A tryptophan, the only one in the target sequence, lay at the site addressed on FliS, a flagellar export chaperone from Bacillota. The binder was an antibody Fv with a heavy chain (HC) and a light chain (LC). All structures and binding effects described here were computed, and none were measured.

Target sequence: MNDPYKNYKDNSINTMTRGEQLILLLDKAVQRLTIVSLMMEDGNFTEAIINLNKTRDIFNYLMACLDKKFEFATDLLQLYSFINAEIVKAAGKKDKTAIDNLIPIVIELRDTWKEAEKLARINK

Starting binder: VH: EVKLVESGGGLVQPGGSLRLACATSGFYMQLYYMSWVRQPPGKALEWLGFIRDESKGYTTEYSASVKGRFTISRDNSQSSLYLQMNTLRAEDSATYYCARTTFFLRRGTDYWGQGTLVTVSA VL: DIVMTQSPSSLAVSAGEKVTMNCKSSQSLLDSEFGIILLAWYQQKPGQSPKLLIYWASVRYSGVPDRFTGSGSGTDFALTISSVQAEDLAVYYCKQNLYLFTFGGGTKLEIK

Computed backbone of the complex, before any changes:
Amino acid sequence: MNDPYKNYKDNSINTMTRGEQLILLLDKAVQRLTIVSLMMEDGNFTEAIINLNKTRDIFNYLMACLDKKFEFATDLLQLYSFINAEIVKAAGKKDKTAIDNLIPIVIELRDTWKEAEKLARINK
Amino acid sequence: EVKLVESGGGLVQPGGSLRLACATSGFYMQLYYMSWVRQPPGKALEWLGFIRDESKGYTTEYSASVKGRFTISRDNSQSSLYLQMNTLRAEDSATYYCARTTFFLRRGTDYWGQGTLVTVSA
Amino acid sequence: DIVMTQSPSSLAVSAGEKVTMNCKSSQSLLDSEFGIILLAWYQQKPGQSPKLLIYWASVRYSGVPDRFTGSGSGTDFALTISSVQAEDLAVYYCKQNLYLFTFGGGTKLEIK
């Protein structure tokens, strides 16, 4: 638990720590990119682009929330910006392979935060 | 699949120069620090330097043992990492590895090439 | 520079035995913001390139058997193999990732 004020709201998302909310958003990004890959395989590019825009909204939010004094902020900003740039290129080119190449990057990011959050609870 | 392959090793005379290359595939090179590490026969690993990722402007750092003699460069468009070695000495004889460092939270150097042998001998 | 000191320099055990090797850094490797320790362990089998074994002092890299355990904090770290197998014959290196990378001198593990 990283935020003692996490319980401002009544629903389960509002009771999560900031770390849990980050992991949830990254998991949503993985889910949307996975669905986009299937949509592109089926030729449904209209719905694929809608889902890509929602994925970009996640990374725009993560960039906006990033504390720039954070030691790893530059690395995270680069990664989020890279993912957004690749999404824009993939949408314009209807490039399923580019989307498939992004999925493992977002999974690694999610899983890395999961390990860091787990260690923070154990060590502190 | 992440892959790193070094080339350019060989026999060179003291005072000579040699350029090593590392061909990479299976990852977005601009997101990673890239390192050169050497190991003389039967000896410990020695980090030589790294070149940083795009977010850090591709700046370089070197160990004291090679600073001023060795230069690390990268060409992300060719998925290649280079080590220019000048003023070579007998103690520079080693197997030279290129290695990828994870871009997030410094989890460590996760992929290594197979190495290329450099022998500095009169 | 951060100096990494490993001990012992070599170690011989019988298969099935528990082994512990040590690594000491000249300064703390703790990143207090995330509670992570910027220490890694590498395994180098004869004739092979090194492989990442443990990161953040205690987290096993993908595919690493659970008989390998990393531990420690601050400046004192250990790698433990709970039941040594013949395939574990290697030199083990610790490496700090805090400031300009530095390897320890290595611990050679031999099977009697």
């Amino acid at each position: 638990m990283n935020d003692p004020y996490k319980n401002y709201k009544d629903n389960s998302i509002n009771t999560m720590t900031r770390g849990e909310q980050l992991i949830l958003l990254l998991d949503k990004a993985v889910q949307r990119l996975t669905i986009v890959s299937l949509m592109m395989e089926d030729g449904n590019f209209t719905e694929a682009i809608i889902n890509l825009n929602k994925t970009r909204d996640i990374f725009n939010y993560l960039m906006a929330c990033l504390d720039k004094k954070f030691e790893f902020a530059t690395d995270l900003l680069q990664l989020y910006s890279f993912i957004n740039a690749e999404i824009v290129k993939a949408a314009g080119k209807k490039d399923k392979t580019a989307i498939d190449n992004l999925i493992p990057i977002v999974i690694e990011l999610r899983d890395t935060w999961k390990e860091a959050e787990k260690l923070a609870r154990i060590n502190k | 699949e992440v892959k790193l392959v070094e080339s350019g090793g060989g026999l060179v005379q003291p005072g000579g120069s040699l350029r090593l290359a590392c061909a990479t595939s299976g990852f977005y090179m601009q997101l990673y620090y890239m390192s050169w590490v050497r190991q003389p026969p039967g000896k410990a690993l020695e980090w030589l330097g790294f070149i940083r990722d795009e977010s850090k402007g591709y700046t370089t750092e070197y160990s004291a043992s090679v600073k001023g003699r060795f230069t690390i460069s990268r060409d992300n468009s060719q998925s290649s990492l280079y080590l220019q070695m000048n003023t070579l000495r007998a103690e520079d004889s080693a197997t030279y590895y290129c290695a990828r460092t994870t871009f997030f939270l410094r989890r460590g150097t996760d992929y290594w090439g197979q190495g290329t042998l450099v022998t500095v001998s009169a | 520079d951060i100096v990494m000191t490993q001990s012992p320099s070599s170690l011989a055990v019988s298969a099935g035995e528990k082994v512990t090797m040590n690594c000491k850094s000249s300064q703390s490797l703790l990143d207090s913001e995330f509670g992570i320790i910027l220490l890694a362990w590498y395994q180098q089998k004869p004739g092979q390139s090194p492989k990442l074994l443990i990161y953040w002092a205690s987290v096993r890299y993908s595919g690493v058997p659970d008989r390998f355990t990393g531990s420690g904090s601050g400046t004192d770290f250990a790698l433990t193999i709970s039941s040594v197998q013949a395939e574990d014959l290697a030199v083990y290196y610790c490496k700090q990732n805090l400031y300009l990378f530095t390897f320890g001198g290595g611990t050679k593990l031999e099977i009697k």

Numbering runs sequentially along each chain, without an antibody scheme. Binder residues carry an HC or LC prefix, and unprefixed residues belong to the target. The tryptophan, W113, sat in a largely helical site with nonpolar L76, L79, F82 and L109, acidic D75 and E108, and a loop bearing F70, E71 and F72. Each trial was compared with the parent, the best design up to that point.

## Trial 1: HC L31I and HC R106K

The HC L31I, HC R106K form of the binder was predicted to grip the target less tightly. In the parent, HC L31 in CDR-H1 rested against F82, while HC R106 in CDR-H3 formed a salt bridge with E71 and lay against F72. Lysine keeps the charge but lacks arginine's flat guanidinium group, which may suit an aromatic neighbour. The variant could not be placed reliably, leaving the cause open, and it was discarded.

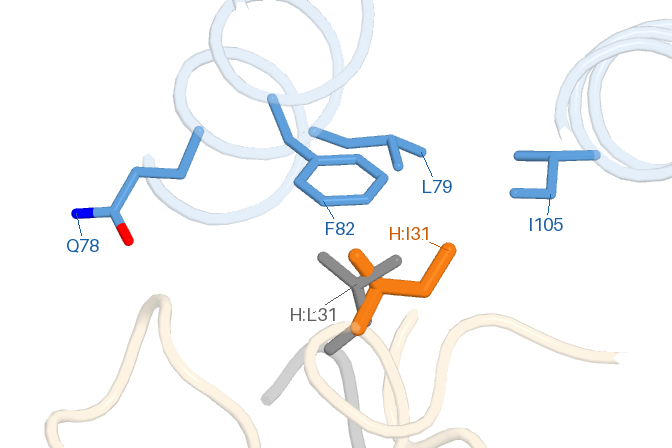
HC L31I beside Q78, L79, F82 and I105, with the old side chain in gray, the new one in orange and target residues in blue. The close-ups each come from a single predicted structure, whose polar contacts are dashed; a bond that most other predictions lack is treated as absent in the text.

## Trial 2: HC L31I and LC W56Q

Once HC L31I and LC W56Q were in the sequence, predicted affinity was lower. LC W56 in CDR-L2 had covered T112, E115, A116 and L119, a stretch of helix that a smaller, polar glutamine would probably cover poorly. No dependable structure emerged to separate this from the change beside F82, and neither edit was kept.

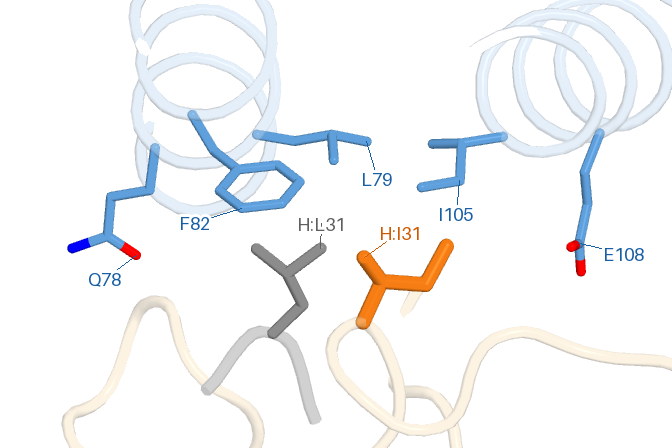
HC L31I with Q78, L79, F82, I105 and E108.

## Trial 3: HC F104A and LC V59P

Applied together, HC F104A and LC V59P were predicted to be detrimental to binding. HC F104 in CDR-H3 had filled a mostly nonpolar pocket lined by L76, L109, T112 and W113, and LC V59 in CDR-L2 had met E115 and L119. Alanine could leave that pocket empty, and proline could distort its loop. The binding mode was too uncertain to confirm either idea, and the parent stood.

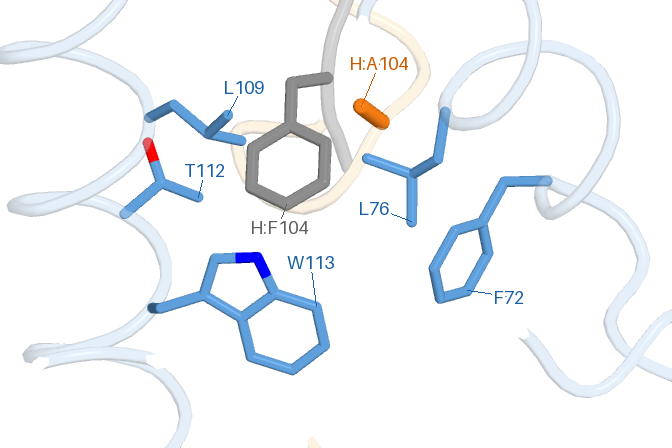
HC F104A among F72, L76, L109, T112 and W113.

## Trial 4: HC Y32S

The HC Y32S form was predicted to grip the target about as tightly as the parent. The CDR-H1 tyrosine had only grazed E108, and serine made no persistent contact. Nearby, HC Y28 lost its contact with N101. The ring at HC 32 appeared to contribute little, and the edit was not adopted.

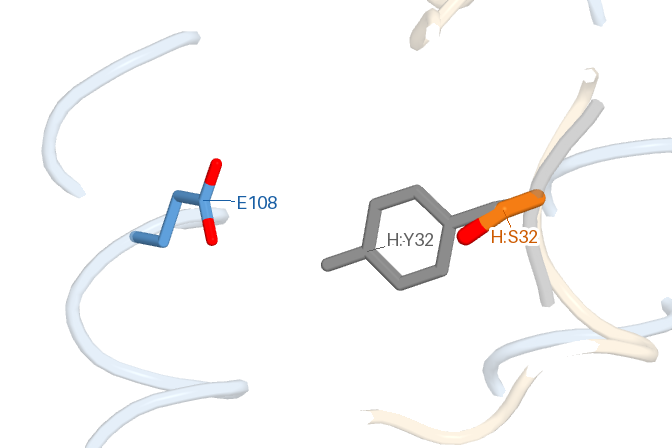
HC Y32S and E108.

## Trial 5: HC L105F

With HC L105F in place, computed affinity was higher. Both leucine and phenylalanine at this CDR-H3 position lay against F72, so the change of residue brought no new partner. A broader ring plausibly fitted the aromatic target loop more closely. The variant became the parent.

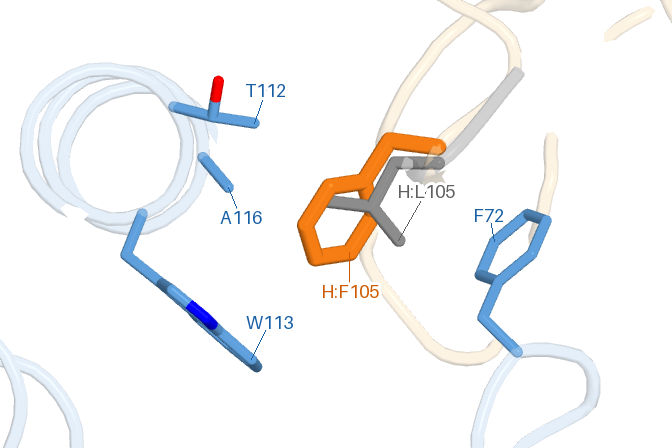
HC L105F near F72, T112, W113 and A116.

## Trial 6: HC Y32H and LC F34L

HC Y32H with LC F34L was predicted to benefit binding. Histidine gave up the marginal contact with E108. In CDR-L1, LC F34 had touched F72 and W113, whereas leucine retained only F72. These losses did not explain the gain, although a smaller residue may have sat more easily beside F72, which HC F105 also contacted. Both edits were carried forward.

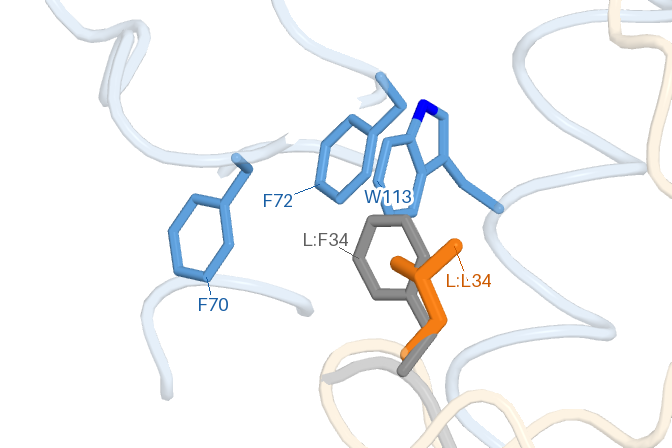
LC F34L with F70, F72 and W113.

## Trial 7: HC S55P and LC L30E

The HC S55P, LC L30E form was predicted to grip the target far less tightly. HC S55 in CDR-H2 had hydrogen-bonded to D75 and touched Q78. Proline, which has no donor group, lay against Q78 and F82 instead. In CDR-L1, glutamate lost the leucine's faint contact with N123.

The binder also shifted on the target. HC E54 exchanged a hydrogen bond to Q78 for contact with F82, and HC F103 left L79. New contacts elsewhere, including HC L31 with I105, apparently did not compensate, and the pair was rejected.

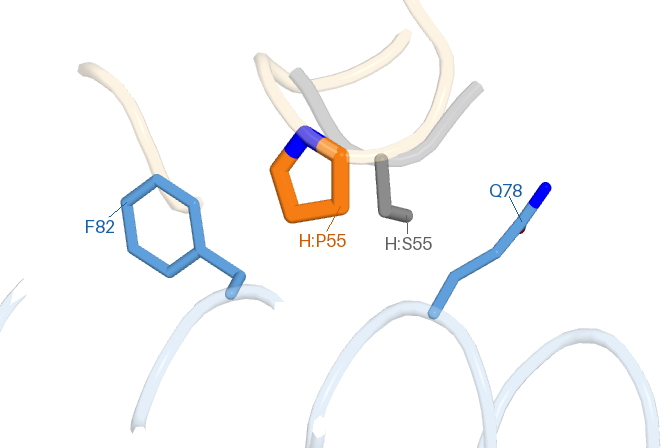
HC S55P with Q78 and F82, with the old binder superimposed on the new pose.

## Trial 8: HC L31Y

Once HC L31Y was introduced, predicted affinity was much lower. Leucine had nestled against L79 and F82, and the tyrosine variant yielded no trustworthy placement. A longer, rigid side chain with a polar tip may have been a poor match for this nonpolar spot. Leucine was retained.

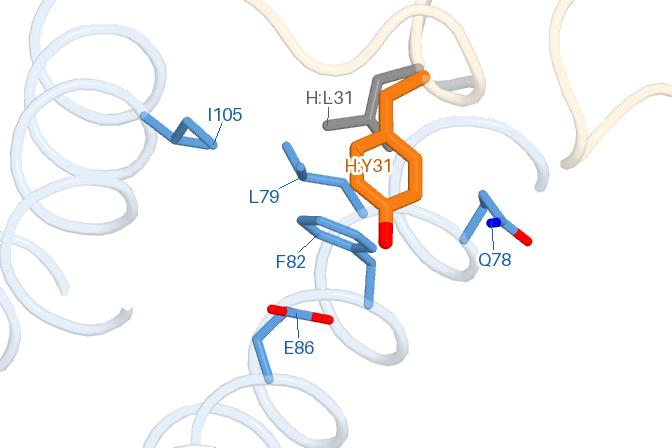
HC L31Y near Q78, L79, F82, E86 and I105, with the variant superimposed on the parent's pose.

## Trial 9: HC S55G and LC L38F

Applied to this parent, HC S55G and LC L38F were predicted to be beneficial. Glycine replaced the serine's contacts at D75 and Q78 with a backbone hydrogen bond to T74. LC L38 in CDR-L1 had no stable partner, but phenylalanine reached F72. HC F105 gained F70 and HC R106 gained F72, while LC E33 left F70 and LC I36 left A116. Either a more adaptable CDR-H2 turn or fuller enclosure of F72 could have helped. Both edits entered the parent.

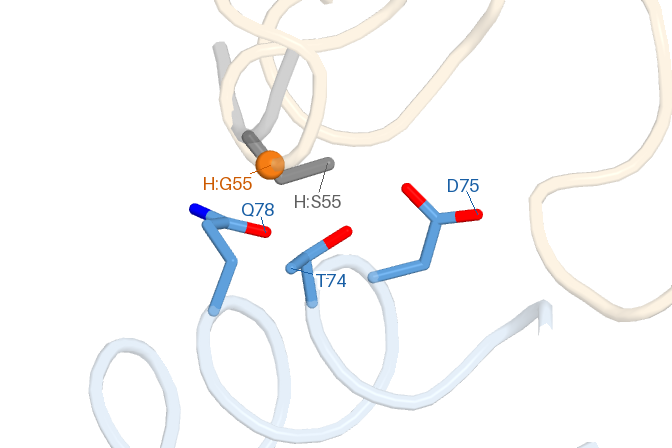
HC S55G beside T74, D75 and Q78.

## Trial 10: HC G55T and LC F38A

The HC G55T, LC F38A form had a far weaker predicted grip. Threonine touched Q78 but lacked the backbone bond to T74, and alanine did not reach F72. HC L31 and HC F103 both lost L79, although HC F105 gained L109. The result was consistent with a need for glycine in the turn, a ring beside F72, or both. Neither edit was kept.

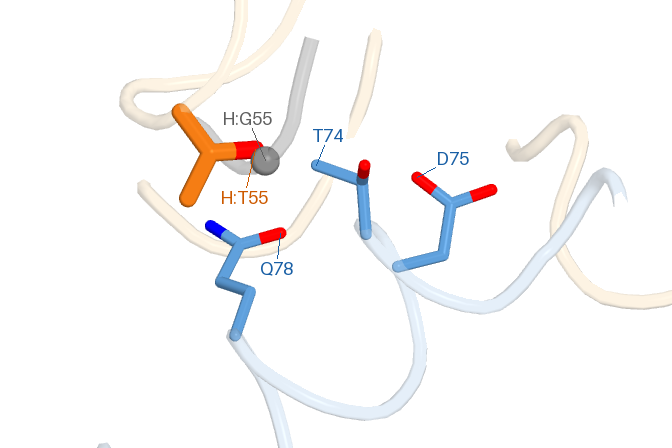
HC G55T beside T74, D75 and Q78.

## Trial 11: HC D53T and HC F104L

Once HC D53T and HC F104L were present, modelled affinity was higher. HC D53 in CDR-H2 had placed a negative charge near D75. Threonine removed that likely repulsion and hydrogen-bonded to Q78. HC L104 kept L76, L109 and T112 but lost W113, suggesting that the pocket did not require a ring.

The backbones of HC Q30 and HC G55 also bonded to Q78, and HC Y33 bonded to D75, while HC K56 lost its salt bridge to D75. The new polar network offered a plausible explanation, though the edits were not tested separately. Both were carried forward.

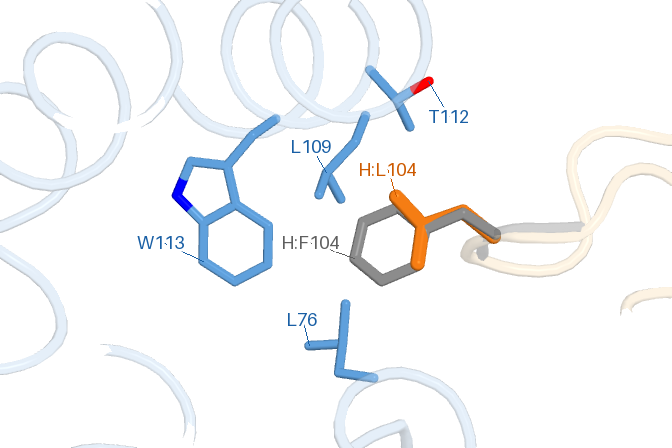
HC F104L among L76, L109, T112 and W113.

## Trial 12: HC L31W and LC S58Y

HC L31W with LC S58Y was predicted to be detrimental to binding. Tryptophan kept L79 and F82 and added Q78, and the CDR-L2 tyrosine settled against L119, which serine had only brushed. However, HC Q30 and HC T53 lost their hydrogen bonds to Q78, and HC Y33 lost its bond to D75. HC T53 and HC K56 engaged D75 instead. The added bulk may have disturbed a better arrangement around Q78, and the parent was unchanged.

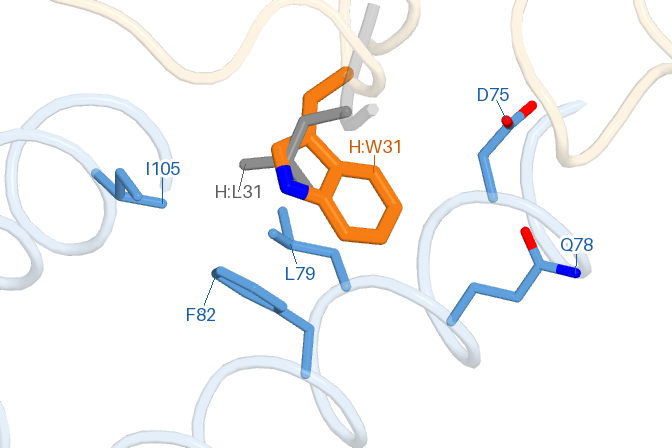
HC L31W with D75, Q78, L79, F82 and I105.

## Trial 13: HC Y28F and HC L104K

The HC Y28F, HC L104K form was predicted to hold the target far less tightly. In CDR-H1, phenylalanine preserved the tyrosine's contacts with F82, N101 and I105. Lysine abandoned the leucine's fit against L76, L109 and T112 and only skimmed L79, E108 and L109. HC R107 also lost T112. The contacts pointed toward the lysine as the likelier cause, and both edits were dropped.

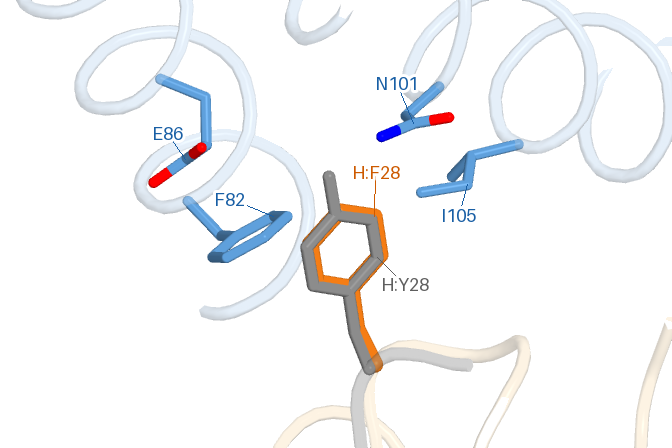
HC Y28F with F82, E86, N101 and I105.

## Trial 14: HC L31I and HC F103L

With HC L31I and HC F103L in the sequence, predicted affinity was essentially unchanged. Isoleucine kept F82 and the CDR-H3 leucine kept E108, but both positions lost L79. HC K56 regained its salt bridge to D75 as HC Q30 lost its bond to Q78, so the changes may have offset one another. Isoleucine thus seemed tolerable in this setting, which cautioned against blaming it alone for trials 1 and 2. The parent was retained.

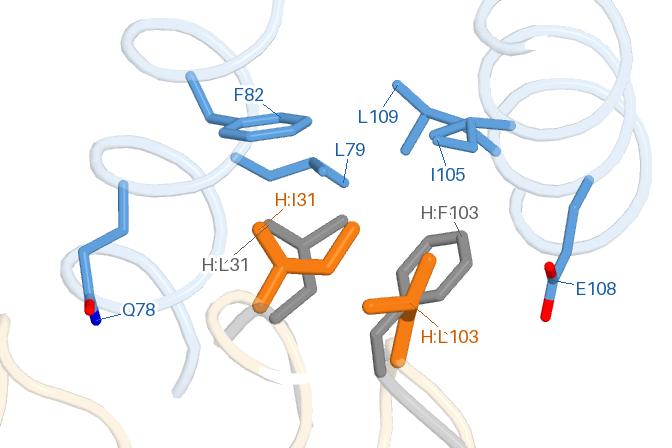
HC L31I and HC F103L with Q78, L79, F82, I105, E108 and L109.

## Trial 15: HC L104K

Applied alone, HC L104K was predicted to be strongly detrimental. Lysine lay against L79 instead of L76, L109 and T112, and HC R107 again lost T112. The pocket probably could not accommodate a charged group and was left unfilled. This edit was sufficient for a large predicted loss like that of trial 13, and it was rejected.

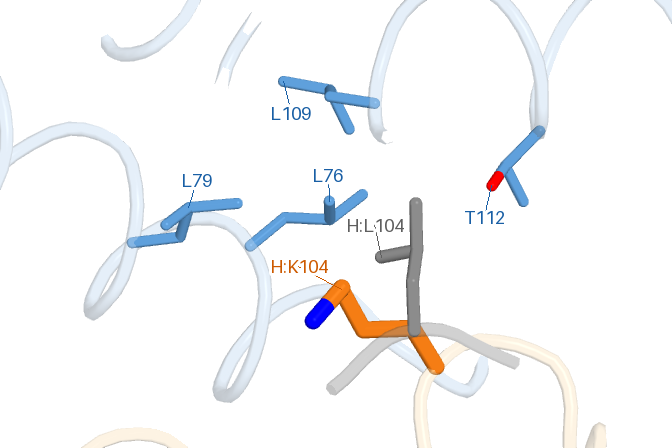
HC L104K near L76, L79, L109 and T112.

## Trial 16: HC H32Y, HC K56H and LC G35K

The form carrying HC H32Y, HC K56H and LC G35K was predicted to grip the target more tightly. The restored tyrosine again grazed E108. HC K56 in CDR-H2 had touched only T74, whereas histidine also lay against D75 and hydrogen-bonded to it. In CDR-L1, lysine kept the glycine's backbone bond to N123 and added contact with A120, while LC E33 lost a backbone bond to K124. The additions at D75 and A120 were plausible contributors, but their shares were unresolved. All three edits were kept.

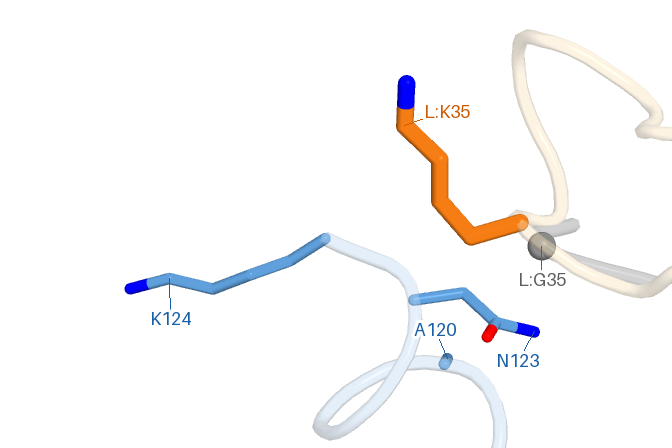
LC G35K with A120, N123 and K124.

## Final design and site preferences

The trial 16 variant was the best overall, with far better predicted binding than the start and a confidently modelled interface. It differed from the start by HC D53T, HC S55G, HC K56H, HC F104L, HC L105F, LC F34L, LC G35K and LC L38F.

Final binder: VH: EVKLVESGGGLVQPGGSLRLACATSGFYMQLYYMSWVRQPPGKALEWLGFIRTEGHGYTTEYSASVKGRFTISRDNSQSSLYLQMNTLRAEDSATYYCARTTFLFRRGTDYWGQGTLVTVSA VL: DIVMTQSPSSLAVSAGEKVTMNCKSSQSLLDSELKIIFLAWYQQKPGQSPKLLIYWASVRYSGVPDRFTGSGSGTDFALTISSVQAEDLAVYYCKQNLYLFTFGGGTKLEIK

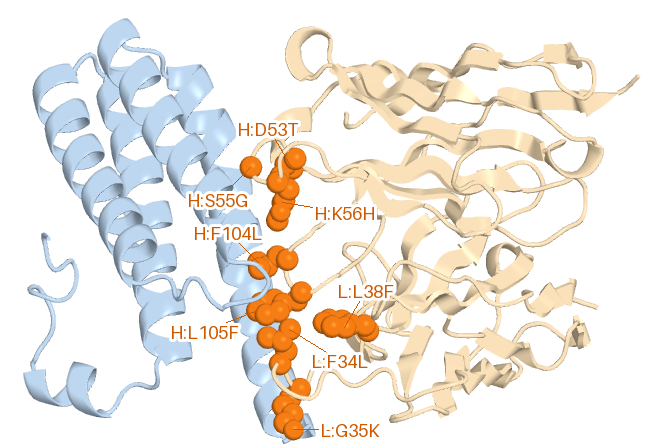
The final complex, with the target in pale blue, the binder in pale orange and side chains that differ from the start as orange spheres.

The predictions favored a nonpolar centre supplied by CDR-H3. This meant leucine at HC 104, finally against F72, L76 and T112, and phenylalanine at HC 105, spanning F70, F72, W113 and A116. Leucine at HC 31 suited L79 and F82, with an aromatic HC 28 over F82, N101 and I105, and LC W56 covering the helix from T112 to L119. LC L34 lay against the aromatic loop. LC F38 arrived in a favorable pair, although its F72 contact was not evident in the final model.

Around D75 and Q78, the favored designs used neutral hydrogen-bonding groups: HC Y33, HC T53, HC H56 and the backbones of HC Q30 and HC G55. Arginines at HC 106 and HC 107 paired with E71 and E108, and LC K35 met A120 and N123.

The clearest predicted liabilities were lysine at HC 104 and tyrosine at HC 31. On the weaker evidence of combined edits, the predictions also argued against alanine at HC 104 or LC 38, tryptophan at HC 31, proline or threonine at HC 55, glutamine at LC 56, and an acidic residue facing D75.